# Sequence changes in a minibinder against peptidyl-tRNA hydrolase

The target was peptidyl-tRNA hydrolase from Agaricomycotina.

Target sequence: MQIVVRRDLLEAEGWGVGPLMAQVAHATAAVLHETKDAADTLAYMDDLKNMRKAVLQTTDEKSLRRLSELLLGASPSVPHHMWIEQPEDVPTCIALAPNRRDNRIKKALDKAGCRLWRG

Starting 64-residue minibinder: SEDALIARQVPVTIEAIRRGRERGHPMEAIRREVQRIVRASGVPEARQAELRRATARLKFALFD

Co-folded model of the target and the binder:
């Protein structure tokens, strides 16, 4: 499953890595809960030894929201959860539900400037 | 300046979060109070997201 985190929260806003790890955990838990009956999620959760994740970065809130728009607009739409940190209403992270990375997903990630988290 | 205004408003917003948690208010109520404070802050709309992010950073350091 792919998890996309805003890089600017670390580099420009000075958030610590601990809070960012929590955002990943929040988005992951939320999407797995919301898709618990989906075949891909059931298969993913049934195989704990191969529960692979790719953590990606995107630049800022605009690119994160662009990703969600592209995922929602795909045919069929790509199930995902955008975590919004409360009470401050800060979008932080998108977790895609477990999937077989197809062209819809590859295109959305590329168009939103997502790449592997560096550092 | 706008930077000084933002810096002054972060403690105001943090105190509202602290009080809401201490009083046991549900998260939605605390969220609405934060939204009200940020909108009333005098910070230009284009920079209100900056106030929210700075508040969240301090929230993590103080409460979490």
């Amino acid at each position: 499953m792919q998890i996309v985190v805003r890089r600017d929260l670390l580099e420009a806003e000075g958030w610590g890595v601990g809070p960012l790890m929590a955002q990943v955990a929040h988005a992951t838990a939320a999407v797995l809960h919301e898709t618990k009956d989906a075949a891909d999620t059931l298969a993913y959760m049934d195989d704990l030894k191969n529960m692979r994740k790719a953590v990606l970065q995107t630049t800022d809130e605009k690119s994160l929201r662009r990703l969600s728009e592209l995922l929602l607009g795909a045919s069929p739409s790509v199930p995902h959860h955008m975590w919004i940190e409360q009470p401050e209403d800060v979008p932080t992270c998108i977790a895609l539900a477990p999937n077989r990375r197809d062209n819809r997903i590859k295109k959305a990630l590329d168009k939103a400037g997502c790449r592997l988290w560096r550092g | 300046s706008e930077d000084a205004l933002i810096a002054r408003q972060v403690p105001v917003t943090i105190e509202a979060i602290r009080r809401g948690r201490e009083r046991g208010h549900p998260m939605e109520a605390i969220r609405r109070e934060v939204q009200r404070i940020v909108r009333a802050s005098g910070v230009p709309e284009a920079r209100q997201a900056e106030l929210r992010r700075a508040t969240a950073r301090l929230k993590f350091a103080l409460f979490d």

All structures and binding changes described here were predicted computationally, and none was measured in the laboratory.

## Arginine 31 to tyrosine and arginine 52 to phenylalanine

Binder Arg31 lay against target Gln86 and Pro87 and formed a salt bridge with Asp89, while binder Arg52 hydrogen-bonded to the target's Glu88 backbone. The variant was predicted to be strongly affinity-lowering, and the starting sequence remained the working design. No reliable complex emerged, plausibly because aromatic rings could not replace positive charges beside this acidic stretch.

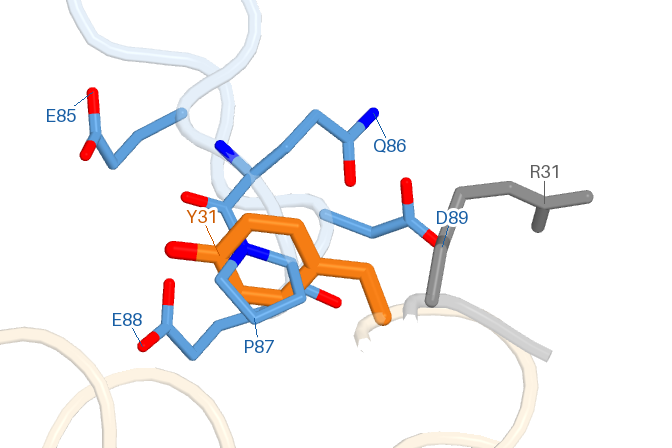
Arginine 31 (gray) to tyrosine (orange), superposed on the earlier pose, with target Glu85 through Asp89 (blue). Throughout, dashed lines are the polar contacts of just the one model drawn; the text goes by what most predictions agree on, which may be fewer bonds.

## Isoleucine 30 to valine and arginine 52 to threonine

Binder Ile30 rested on target Pro87, and binder Arg52 on target Glu88. The variant behaved in the model as a severely compromised binder with no dependable placement, and was dropped. The shorter side chains may have failed to reach these partners.

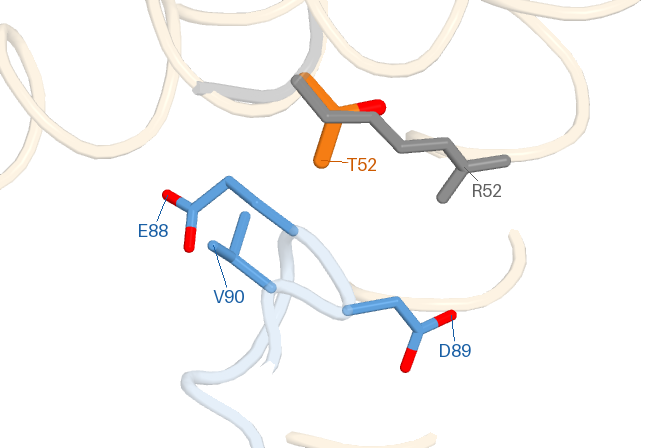
Arginine 52 to threonine, superposed on the earlier pose, with target Glu88, Asp89 and Val90.

## Arginine 53 to histidine and lysine 59 to phenylalanine

Binder Arg53 formed a salt bridge with target Glu13. Binder Lys59 paired with target Glu85 and Glu88 and hydrogen-bonded to the Gln86 backbone. With both changes applied, predicted binding was greatly reduced, and neither was kept. The binder's position became uncertain, probably reflecting lost charge pairing with two separate target segments.

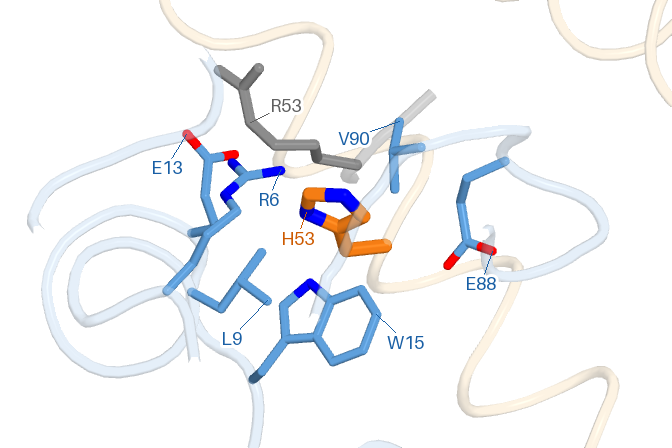
Arginine 53 to histidine, with target Arg6, Glu13 and Trp15.

## Histidine 25 to leucine and phenylalanine 63 to leucine

Neither His25, in a binder loop, nor Phe63, in helix 3, touched the target consistently. Relative to the working design, the changes strengthened the predicted association, and both were carried forward. The leucines also lacked persistent target contacts, so direct interactions did not explain the gain.

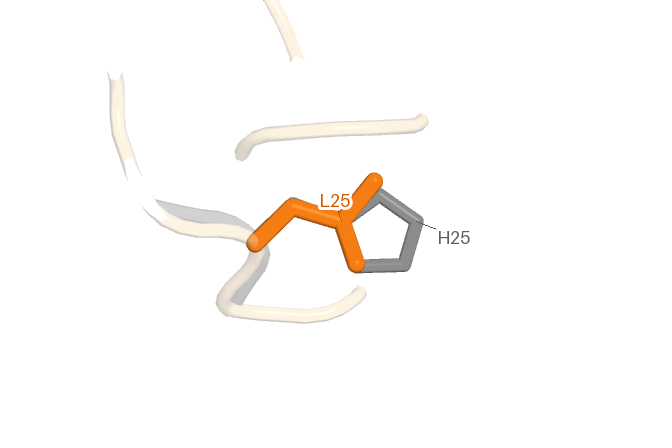
Histidine 25 to leucine, with no target residue close enough to draw.

## Isoleucine 30 to leucine, arginine 52 to alanine, arginine 53 to glutamate and lysine 59 to aspartate

Binder Ile30 touched target Pro87. Binder Arg52 now formed a salt bridge with target Asp89, while binder Arg53 and Lys59 kept their glutamate partners. The variant was a large computed regression and was discarded. It could not be placed reliably; trading three positive charges for two negative ones likely caused repulsion from the acidic surface.

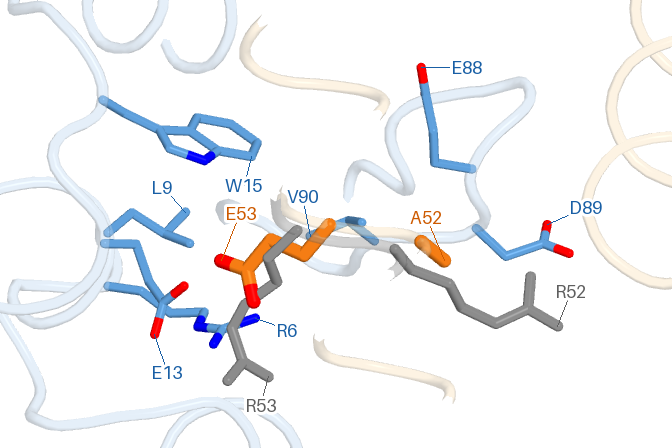
Arginine 53 to glutamate and arginine 52 to alanine, superposed on the earlier pose, with target Glu13, Glu88 and Asp89.

## Threonine 13 to leucine, arginine 23 to glutamate, arginine 32 to glutamate and leucine 63 to phenylalanine

These binder positions, spread over all three helices, had no lasting target contacts. The variant was expected to hold the target about equally tightly and was not adopted. The new residues also stayed off the target, although binder Arg57 gained a hydrogen bond to the target's Glu13 backbone. Charge reversal seemed tolerable away from the interface.

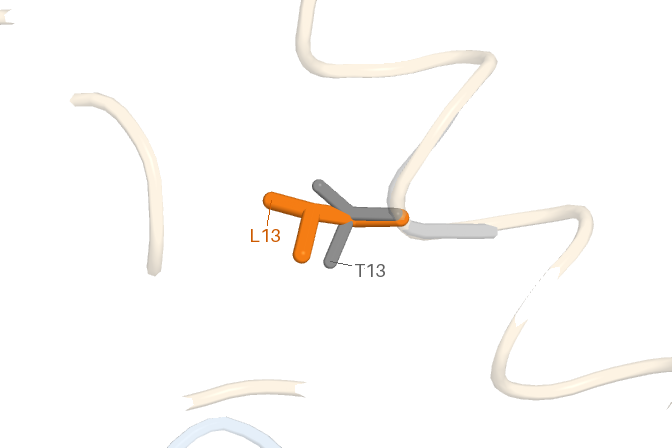
Threonine 13 to leucine, with no target residue in drawing range.

## Isoleucine 17 to asparagine and alanine 56 to isoleucine

Binder Ile17, in helix 1, touched target Pro87, and binder Ala56, in helix 3, sat against target Trp15 and Glu88. The variant was classed as sharply lowering predicted affinity and was rejected. No trustworthy arrangement was found. Asparagine may have spoiled a nonpolar contact, or isoleucine may have crowded a space suited to a methyl group.

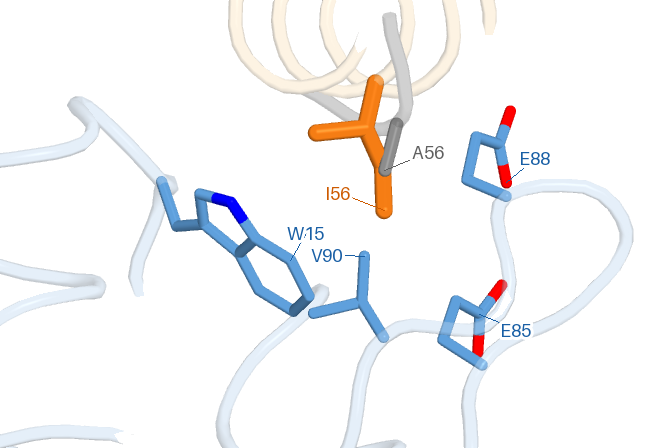
Alanine 56 to isoleucine, with target Trp15, Glu85, Glu88 and Val90.

## Glutamine 9 to methionine, valine 34 to phenylalanine, arginine 52 to leucine and threonine 55 to asparagine

In the binder, Gln9 had no regular target partner, Val34 touched target Pro87, and Arg52 and Thr55 met target Glu88. The variant was modelled as a much poorer binder and was set aside. Phe34, Leu52 and Asn55 all contacted target Glu88, with Asn55 adding a hydrogen bond. However, Arg52's hydrogen bond and salt bridge were gone, as was binder Arg53's backbone hydrogen bond to target Trp15. These losses may have outweighed the additions.

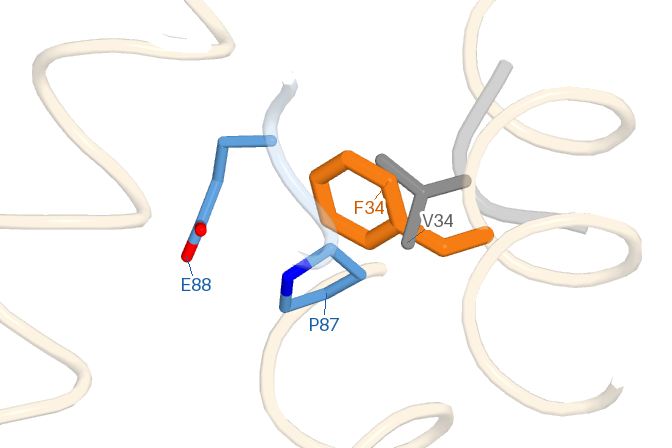
Valine 34 to phenylalanine, with target Pro87 and Glu88.

## Isoleucine 30 to valine and arginine 57 to tryptophan

Binder Ile30 contacted target Pro87, and binder Arg57 lay across target loop residues Gly14 and Trp15. With these changes, computed binding fell steeply, so the working design stood. The complex was too uncertain to interpret, but valine may have loosened the packing, or a rigid indole may have fitted the loop less well than flexible arginine.

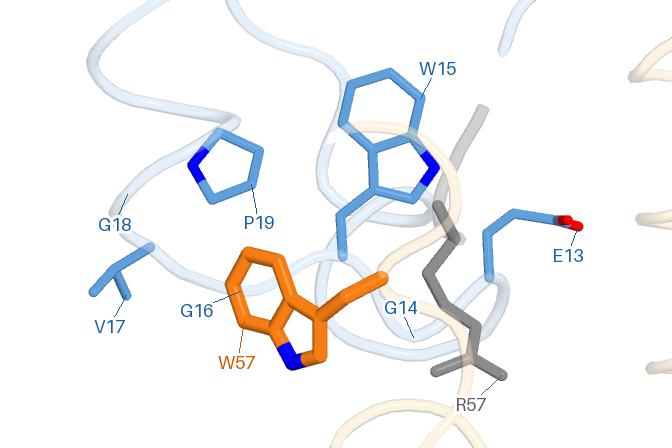
Arginine 57 to tryptophan, with target Glu13 through Pro19.

## Proline 11 to leucine and threonine 13 to leucine

Pro11 and Thr13 lay in binder helix 1 without stable target contacts. The pair of changes strengthened the modelled association and entered the working design. Neither leucine engaged the target. Replacing proline may have steadied the helix, particularly since Leu13 had appeared earlier without a net benefit, but neither change was tested alone.

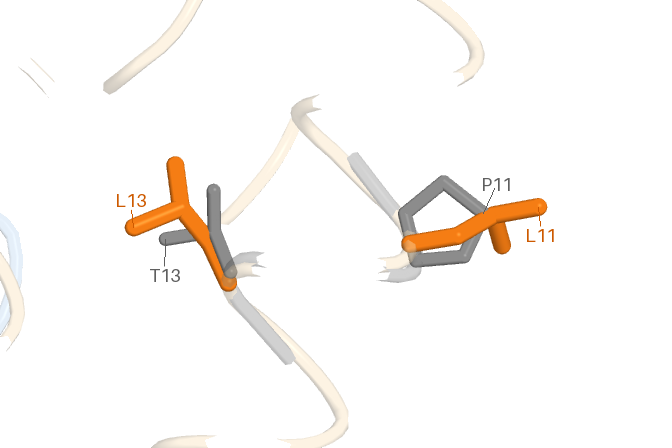
Proline 11 to leucine and threonine 13 to leucine, with no target residue near enough to show.

## Arginine 31 to leucine and arginine 57 to asparagine

Binder Arg31 ran along target Gln86, Pro87 and Asp89, and binder Arg57 covered target Gly14 and Trp15. The prediction was a marked regression, and the variant was not retained. It yielded no credible binding geometry. Both changes shortened a side chain and removed positive charge, and either effect could have mattered.

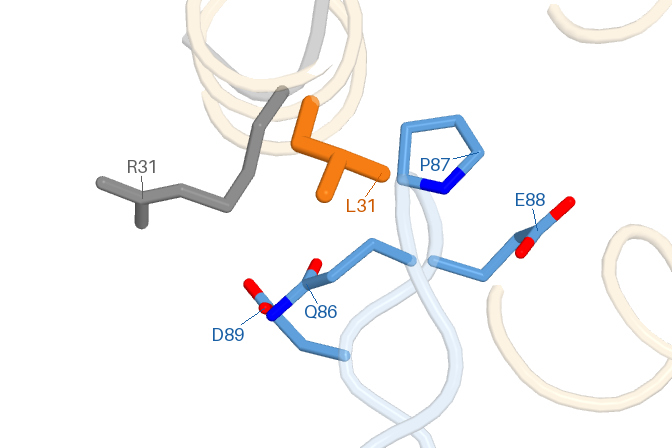
Arginine 31 to leucine, superposed on the earlier pose, with target Gln86 through Asp89.

## Arginine 52 to glutamate and arginine 57 to glutamine

Binder Arg52 engaged target Glu88 and Asp89, while binder Arg57 rested on target Gly14 and Trp15. The variant was expected to hold the target far more weakly and was dropped. Its placement was unresolved, but a glutamate at position 52 would presumably be repelled by the carboxylates that had attracted arginine.

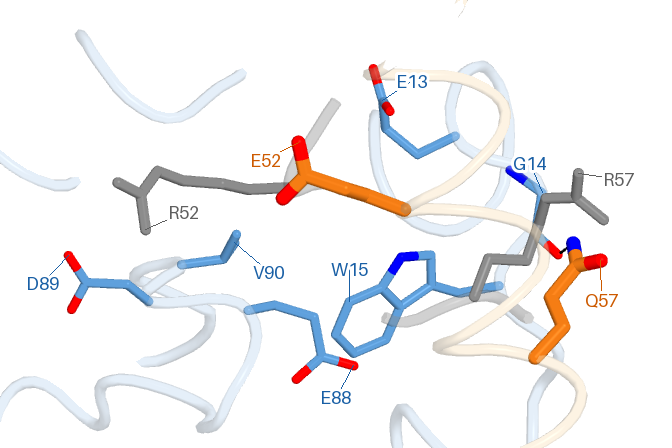
Arginine 57 to glutamine and arginine 52 to glutamate, with target Gly14, Trp15, Glu88 and Asp89.

## Isoleucine 17 to valine and phenylalanine 60 to tyrosine

Binder Ile17 touched target Pro87, and binder Phe60 nestled against target Trp15, Pro19 and Glu85. The variant was computed to be strongly affinity-lowering and was rejected. Both residues kept their partners, and Tyr60 added hydrogen bonds to target Gln23 and Glu85, so the contacts did not explain the loss. Burying a hydroxyl can cost more than its hydrogen bonds return, though the smaller valine may also have contributed.

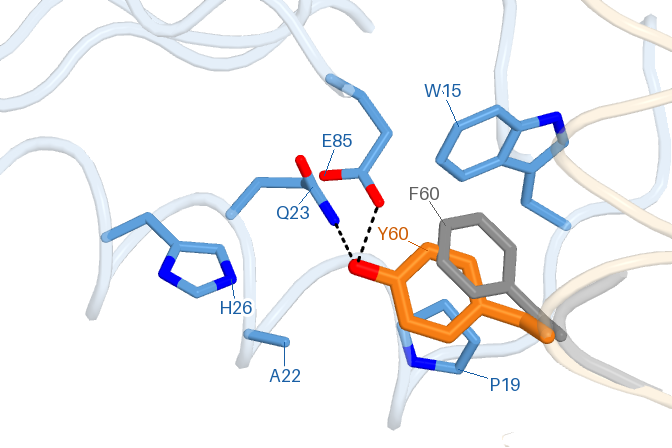
Phenylalanine 60 to tyrosine, with target Trp15, Pro19, Gln23 and Glu85.

## Arginine 23 to glutamate, arginine 32 to alanine, glutamine 35 to arginine and alanine 49 to glycine

Of these binder residues, only Gln35 in helix 2 had a consistent contact, a hydrogen bond to target Asp89. The variant behaved in the prediction much like the working design, which was retained. Arg35 formed a salt bridge with target Asp89, perhaps adding little because binder Arg52 already paired with it.

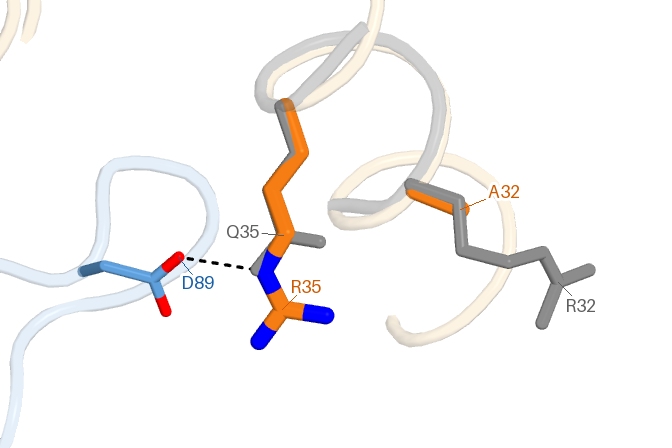
Glutamine 35 to arginine and arginine 32 to alanine, with target Asp89.

## Arginine 23 to glutamate and leucine 63 to phenylalanine

Binder Arg23 and Leu63 made no sustained target contacts. With the changes applied, predicted binding was essentially maintained, and the working design stood. Neither replacement engaged the target. Tolerance of the restored Phe63 hinted that Leu25 mattered more in the earlier gain, without establishing it.

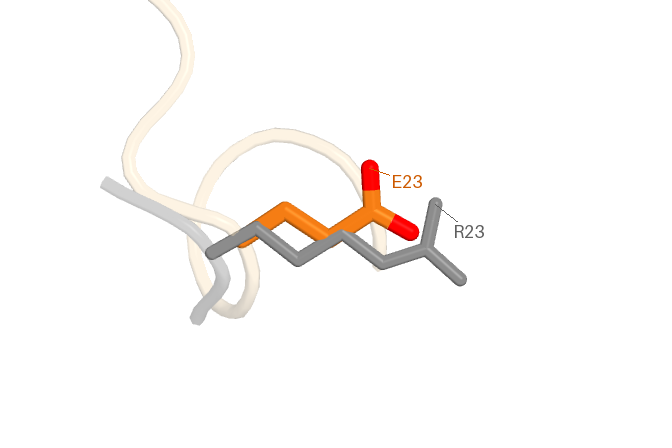
Arginine 23 to glutamate, with no target residue close enough to appear.

## Isoleucine 17 to threonine and arginine 57 to valine

Binder Ile17 met target Pro87, and binder Arg57 met target Gly14 and Trp15. The changes greatly weakened the predicted association and were discarded. Both replacements kept those partners, but the binder lost Arg52's salt bridge to target Asp89 and Arg53's backbone hydrogen bond to target Trp15. New contacts from binder Gln35 to target Pro87 and Asp89 suggested that the binder had shifted.

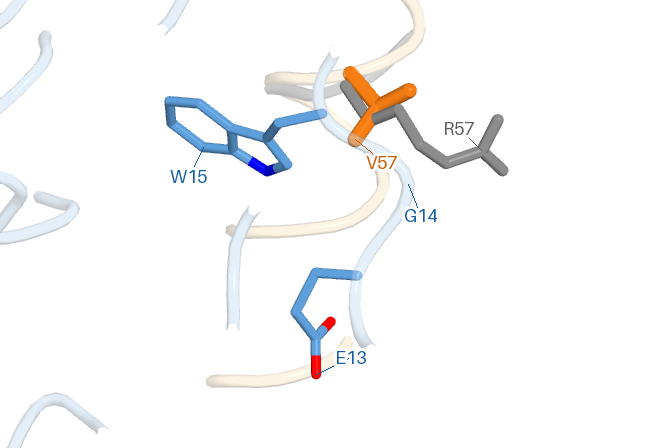
Arginine 57 to valine, with target Glu13, Gly14 and Trp15.

## Glutamate 15 to aspartate, glutamine 48 to histidine, arginine 53 to glutamine and alanine 54 to serine

Binder Glu15 and Gln48 lacked regular target partners, and binder Ala54 made a backbone hydrogen bond to target Glu13. Binder Arg53 paired with that glutamate but lay near the target's positively charged Arg6. The variant was a predicted improvement and became the working design. Gln53 hydrogen-bonded to both target Arg6 and Glu13 and preserved contacts with Leu9, Trp15 and Val90. Binder Ser54 only grazed target Glu13, and the other replacements stayed off the interface. Relief of charge repulsion was a plausible cause, although no change was isolated.

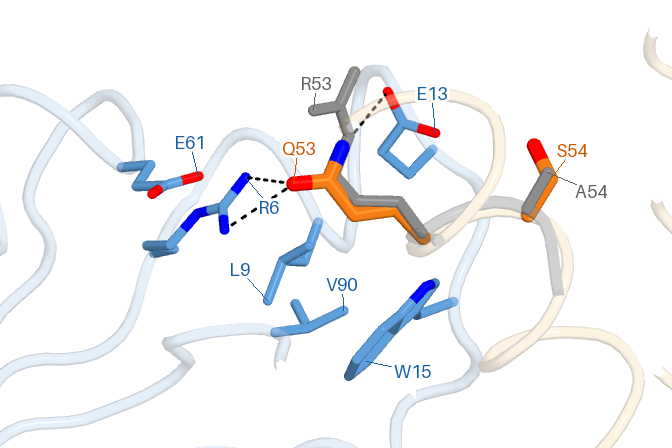
Arginine 53 to glutamine and alanine 54 to serine, with target Arg6, Leu9, Glu13, Trp15 and Val90.

## Final design and target preferences

This last variant was the best overall, with far stronger predicted binding than the start. It carried leucines at positions 11, 13, 25 and 63, together with Asp15, His48, Gln53 and Ser54.

Final sequence: SEDALIARQVLVLIDAIRRGRERGLPMEAIRREVQRIVRASGVPEARHAELRQSTARLKFALLD

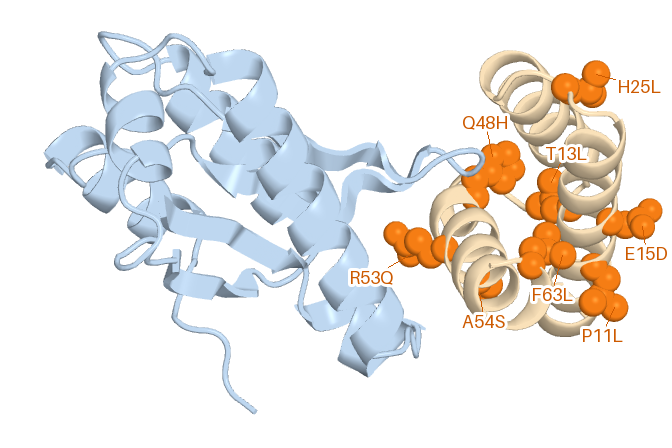
The final complex, with the target pale blue, the binder pale orange and side chains differing from the start as orange spheres.

The predictions favored a binder that surrounded target Pro87 with nonpolar Ile17, Met27, Ile30 and Val34, and met target Glu85, Glu88 and Asp89 with long, positive side chains at binder positions 31, 52 and 59. Binder Thr55 added packing against target Glu88. Around target Trp15, they favored the binder's small Ala56, long Arg57 and nonpolar aromatic Phe60. At binder position 53, between opposite target charges, the best design had a neutral side chain able to hydrogen-bond to both.

The predictions disfavored variants that stripped positive charge from the residues facing the acidic stretch, shortened Ile17 or Ile30, or replaced Ala56, Arg57 or Phe60, although changes always came in combination. Extra hydrogen bonds or salt bridges did not guarantee a computed gain, whereas some changes outside the interface brought one, possibly by supporting the binder's fold.